Engineer: The target is a DUF3168 domain-containing protein from Gammaproteobacteria: MSILPIKPILKASPSVTTLLGTNPRIYEDIAPEGTEVPYIVWQELGGQANNHLDNAPANFDDVQFQVMVYDTYVGRAYEVREAVRKALESYCFILNPRISGFDPTTKQSMRGFDANWIQEI

The starting design is a 68-residue minibinder: QSMEAFGERLERKYAGSPDPPEVLRAFQAEYEALGGLNAERLGSRAYRRALRRFFRRFRRFYRRLRRQ

The predicted pose of the binder on its target:
Amino acid sequence: MSILPIKPILKASPSVTTLLGTNPRIYEDIAPEGTEVPYIVWQELGGQANNHLDNAPANFDDVQFQVMVYDTYVGRAYEVREAVRKALESYCFILNPRISGFDPTTKQSMRGFDANWIQEI
Amino acid sequence: QSMEAFGERLERKYAGSPDPPEVLRAFQAEYEALGGLNAERLGSRAYRRALRRFFRRFRRFYRRLRRQ
């Protein structure tokens, strides 16, 4: 769906694999119901539709996305977010580096960031 | 200080740099030193347009550094 190589980059990154092993749980848009923590969900944000003309295809150079880490342990959610940020820091510019939240339905902490993709794909 | 002025200043500071990844990290660090962004500013339509213009300029600048 997305052209952003988020999952391959994270799976290849030492900062992520040292913390989460060689098969971290990473999903675009939504994780399967019942996914074990910690897991990473990322999504493109609607920034392309914010051009002068909504129907003008922003080339994918202007792609904003969000990464969110879910965990029942707040400290580990923080550590995983920082590992993900480290993995992506040469590819994007981070806008909101410390998004935090809590999902009352699943009782999971959420730690994330928003970024804009900089490198050519 | 506007995003445009911020971007222009940093582009001038790092013009001709031989290490684009270092420039990206430096831009990131200076941005965060200015307090970063709060989510409410990112929600504003005018502010989002300013950010898109900033990122289009920055990506062109960054690509020029990479091709040097």

How does it sit?

Analyst: Its second helix lies along the target's E89 to L95, and its third covers the target's N116 and I118, with arginines reaching D61, D62 and E120. All structures and binding effects here are computed, not measured, and may be mistaken.

Engineer: Round one makes F27H and N38S in the binder. F27 rests on the target's F93; N38, in a loop, has no lasting contact. What's the likely effect?

Analyst: Likely a large loss in binding, with no reliable pose. Histidine may be too polar beside F93, though the edits aren't separated.

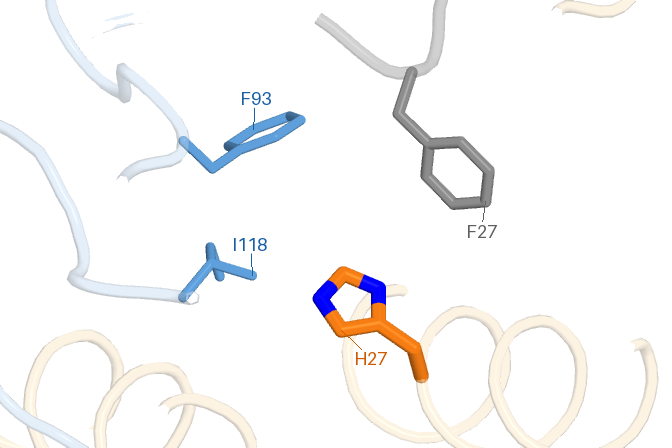
F27H is overlaid on the earlier pose near target F93 and I118, with the old side chain gray, the new one orange and target residues blue. In every panel, a dashed line is a polar contact in that particular model; a bond that most other predictions lack is treated as absent in the text.

Engineer: The binder's loop residue L37 has no steady partner. Is binding better after L37V, or not?

Analyst: Not better; it's predicted to be about the same. V37 meets the target's L95 and N96, but the binder's F27 leaves target F93, so the changes may cancel. The start remains the running best.

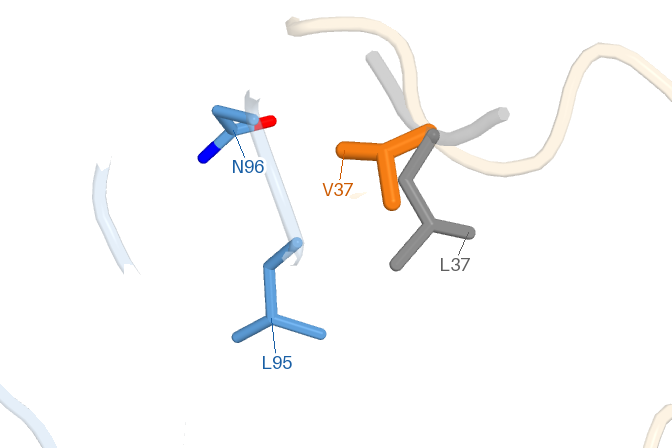
L37V is shown with target L95 and N96.

Engineer: In helix three, R63 forms salt bridges with the target's D61 and E120, and R66 hydrogen-bonds to its Q119. Explain what R63H with R66H does to binding.

Analyst: The pair is expected to impair it severely, and no dependable pose emerges. Histidine, shorter and mostly neutral, probably cannot replace arginine against that acidic patch.

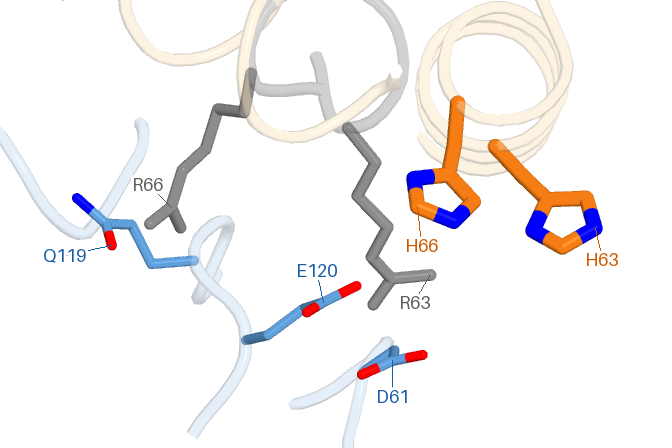
R63H and R66H are overlaid on the earlier pose near target D61, Q119 and E120.

Engineer: The binder's Q28 hydrogen-bonds to the backbone of target I94, E32 pairs with target R85, and L42 grazes target N96. Would it bind better or worse after Q28D, E32A and L42A?

Analyst: Far worse, by prediction, with no clear placement. Aspartate cannot donate hydrogen bonds as an amide does, and alanine cannot form a salt bridge. Either could matter.

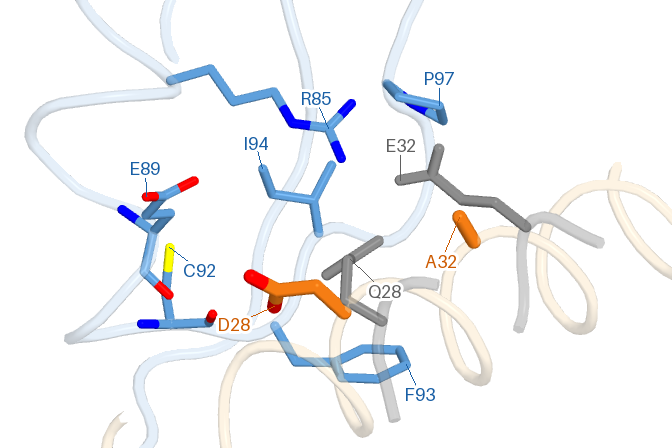
Q28D and E32A are overlaid on the earlier pose near target R85, E89, C92 and I94.

Engineer: F55, in helix three, sits against the target's F93, L95, N116 and I118. Is the F55Y variant a poorer binder than the running best?

Analyst: Yes, a much poorer one in the predictions, without a settled pose. Only a hydroxyl is added, so this largely nonpolar patch probably lacks the room or a partner for it.

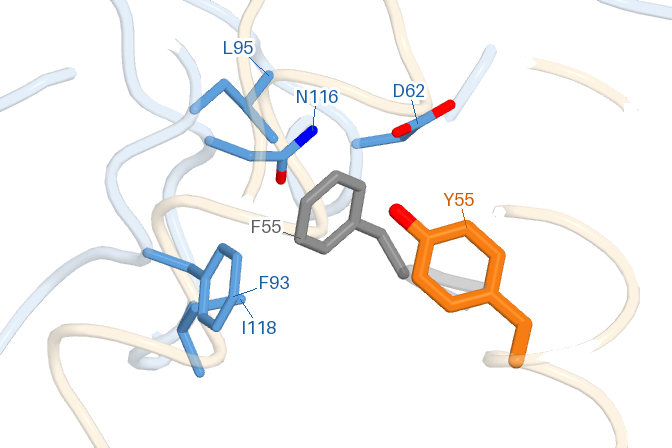
F55Y is overlaid on the earlier pose near target F93, L95, N116 and I118.

Engineer: L24, in helix two, nestles against the target's S90, C92 and F93. What's the likely effect of L24F?

Analyst: Likely a loss in binding, and the pose becomes uncertain. A rigid ring may fit there less well than leucine. The start is still the running best.

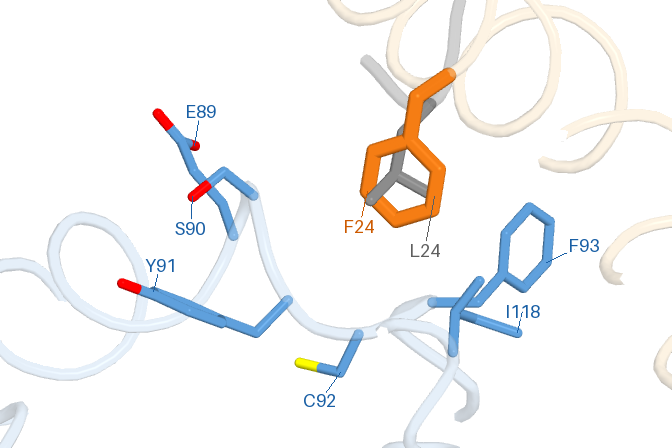
L24F is shown with target S90, C92 and F93.

Engineer: Q28, in helix two, touches the target's I94 and bonds to its backbone. Is binding better after Q28N, or not?

Analyst: Better, yes, as modelled. N28 hydrogen-bonds to the target backbone at E89, C92 and I94, although the binder's R66 loses its bond to target Q119. The shorter side chain seems to place its amide better along the strand. Q28N is carried forward.

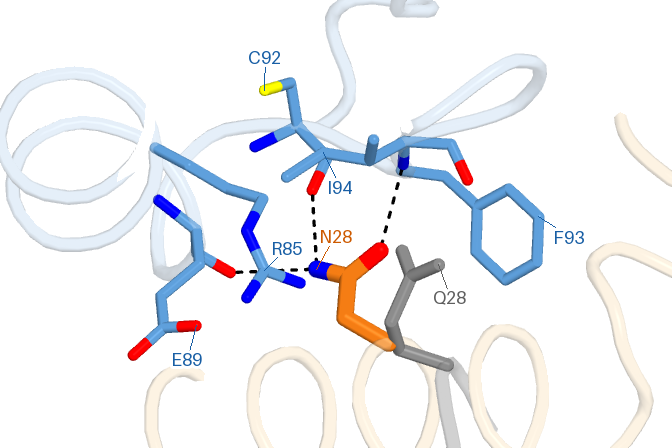
Q28N is shown with target E89, C92, F93 and I94.

Engineer: The binder's F27 touches target F93, Y31 covers target F93 to L95, and loop residue L42 now has no stable contact. Explain what F27A, Y31F and L42R do to binding.

Analyst: They're predicted to enhance it greatly, and all join the running best. A27 only skims target F93, F31 lies on F93 and L95, and R42 bonds to the L95 backbone while touching N96. The new bond may help, as may a less crowded fit around F93, but no edit can be credited alone.

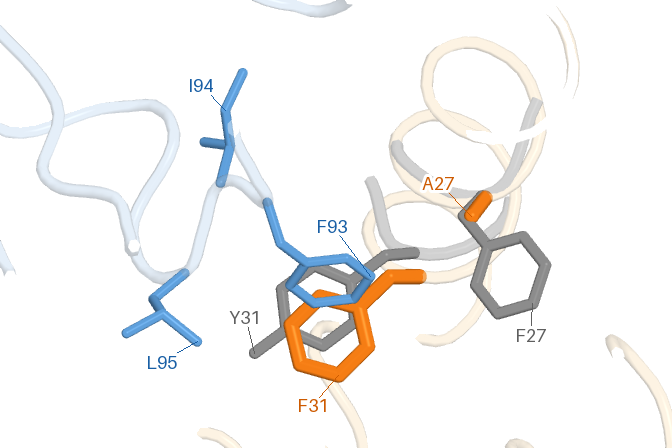
Y31F and F27A are shown with target F93, I94 and L95.

Engineer: The binder's F31, L51 and F55 all touch target L95, and both rings meet target F93. Would it bind better or worse after F31Y, L51A and F55I?

Analyst: Much worse, the predictions say, with no trustworthy pose. Adding a hydroxyl while shrinking the other side chains plausibly disrupts the nonpolar cover over that strand.

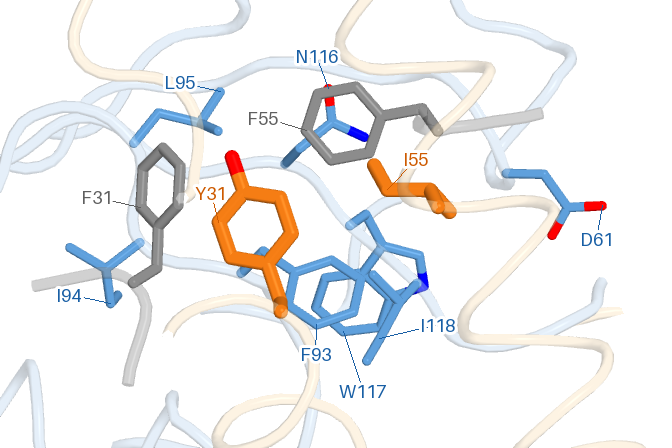
F55I and F31Y are shown with target F93, L95, N116 and I118.

Engineer: The binder's L24 now contacts target S90 to F93 and I118, while E32 pairs with target R85 and R98. Is the variant with L24V and E32Y a poorer binder than the running best?

Analyst: Yes, it's expected to be far poorer, and the pose shifts. V24 no longer reaches target C92 or F93. Y32 hydrogen-bonds to target R98, but the salt bridges go. Lost reach and lost charge may both contribute.

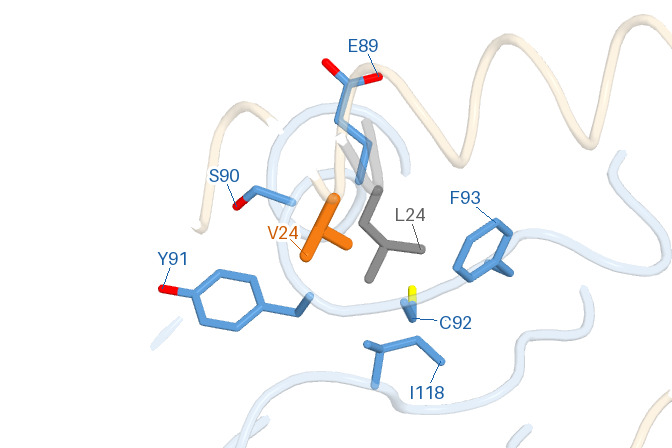
L24V is shown with target S90, Y91, C92, F93 and I118.

Engineer: The binder's N28 bonds to the target backbone at E89, C92 and I94. What's the likely effect of N28Q?

Analyst: Likely a large loss in binding. Of those bonds, glutamine keeps only the one to I94. The amide is the same, so its extra methylene probably puts it out of register with the backbone.

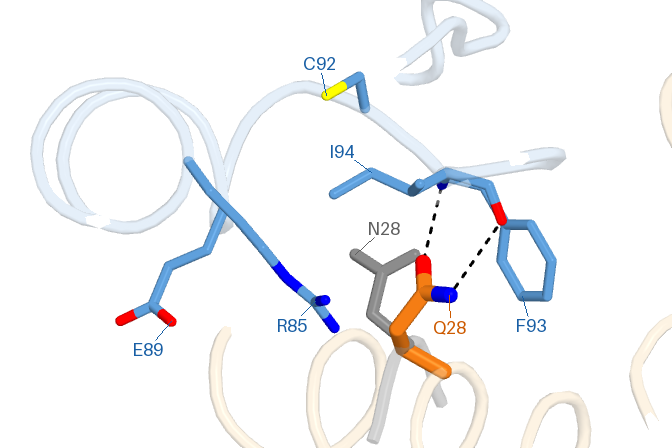
N28Q is shown with target E89, C92 and I94.

Engineer: In helix two, P21 brushes target S90 and R25 forms a salt bridge with target E89. Is binding better after P21N and R25N, or not?

Analyst: Not. It's computed to be far worse. N21 rests on S90, but N25 hardly reaches E89. Losing the charge pair is a plausible cause, though replacing proline could also alter the start of the helix.

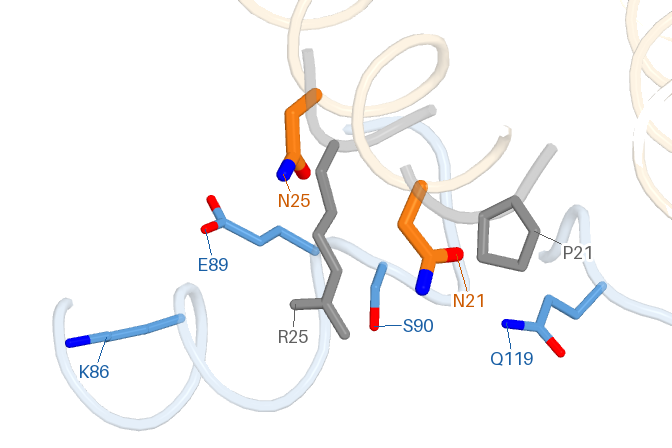
R25N and P21N are shown with target E89 and S90.

Engineer: Explain what L24Y and E32R do to binding. The leucine lies against target S90 to F93 and I118, and the glutamate pairs with target R85 and R98.

Analyst: They're predicted to impair it heavily. Y24 keeps leucine's partners, while R32 pairs with target E89 but brings positive charge close to R85. Repulsion replacing attraction is a likely reason, though the bulkier ring may cost something too.

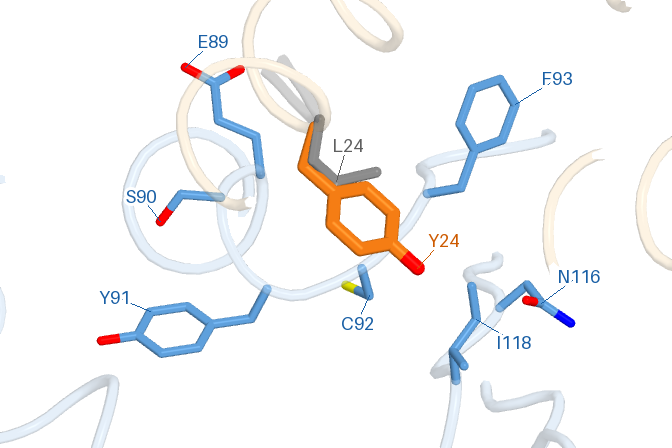
L24Y is shown with target S90, Y91, C92, F93 and I118.

Engineer: The binder's F55 still touches target F93, L95, N116 and I118, and R66 just grazes target Q119. Would it bind better or worse after F55L and R66W?

Analyst: Better, according to the predictions, so both enter the running best. L55 keeps target F93 and N116, and W66 has no consistent partner. Elsewhere, the binder's N28 gains contact with target F93, and R59 bonds to target N116. Leucine may let its neighbours settle closer, but the contacts don't reveal which edit helps.

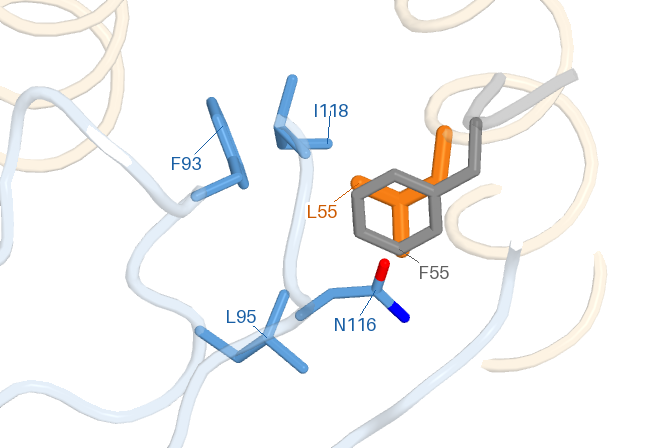
F55L is shown with target F93, L95, N116 and I118.

Engineer: The binder's R25 pairs with target E89, R42 bonds to the backbone of target L95, and L51 leans on that same leucine. Is the variant with R25K, R42E and L51A a poorer binder than the running best?

Analyst: Yes, poorer as modelled. K25 touches E89 without the salt bridge, E42 loses hold of the target, and A51 still meets L95. The arginines' lost polar contacts may explain it.

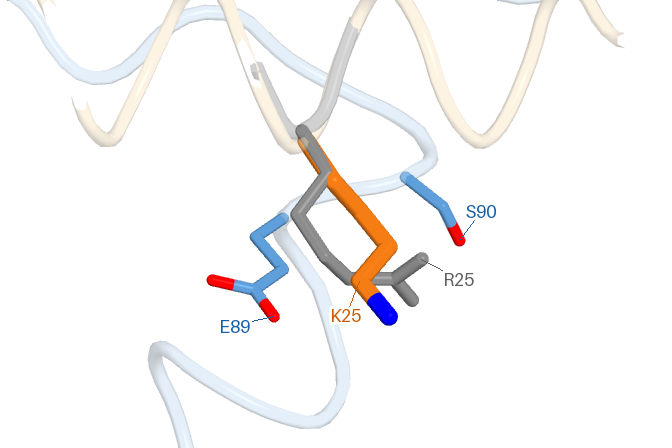
R25K is shown with target E89 and S90.

Engineer: This round makes R42L, F54R and R63L. R42 holds the target's L95 backbone, F54 touches its F93, and R63 pairs with its D61 and E120. What's the likely effect?

Analyst: Likely a large loss in binding. L42 merely brushes target H52, R54 finds no steady partner, and L63 touches target E120 without any salt bridge. Each edit plausibly mismatches its surroundings, putting grease by polar groups or charge by a ring.

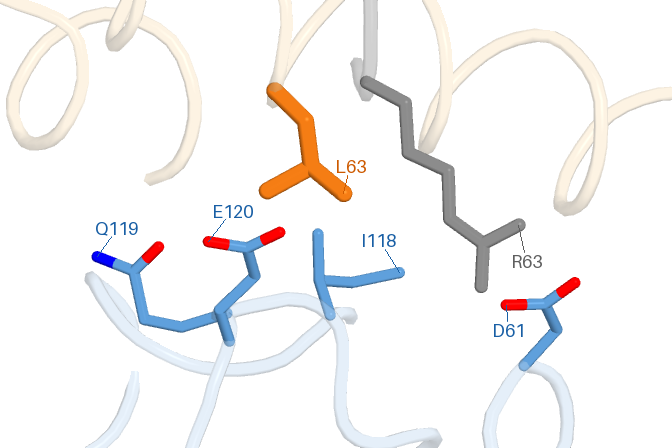
R63L is shown with target D61 and E120.

Engineer: Which design is best overall?

Analyst: The one carrying F27A, Q28N, Y31F, L42R, F55L and R66W, predicted to bind far better than the start, with a confidently modelled interface: QSMEAFGERLERKYAGSPDPPEVLRAANAEFEALGGLNAERRGSRAYRRALRRFLRRFRRFYRRLWRQ

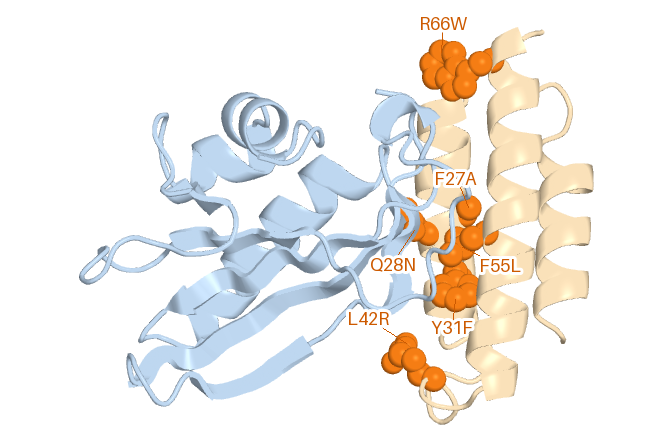
The final complex is shown with the target pale blue, the binder pale orange and side chains that differ from the start as orange spheres.

Engineer: What does this target want from a binder?

Analyst: The predictions favor nonpolar cover over the target's F93, L95 and I118, supplied by the binder's L24, F31, L51, F54, L55, F58 and Y62. They also favor hydrogen bonds to the target backbone, from arginines at binder positions 42 and 59 and, most clearly, asparagine at 28. Around that core they prefer complementary charges: binder R25 against target E89, binder E32 against target R85 and R98, and binder R63 against target D61 and E120.

Single edits argue against glutamine at binder position 28, tyrosine at 55 and phenylalanine at 24. Combined edits suggest, less certainly, avoiding histidine at 27, charge at 54, and anything that removes or reverses the surrounding charge pairs.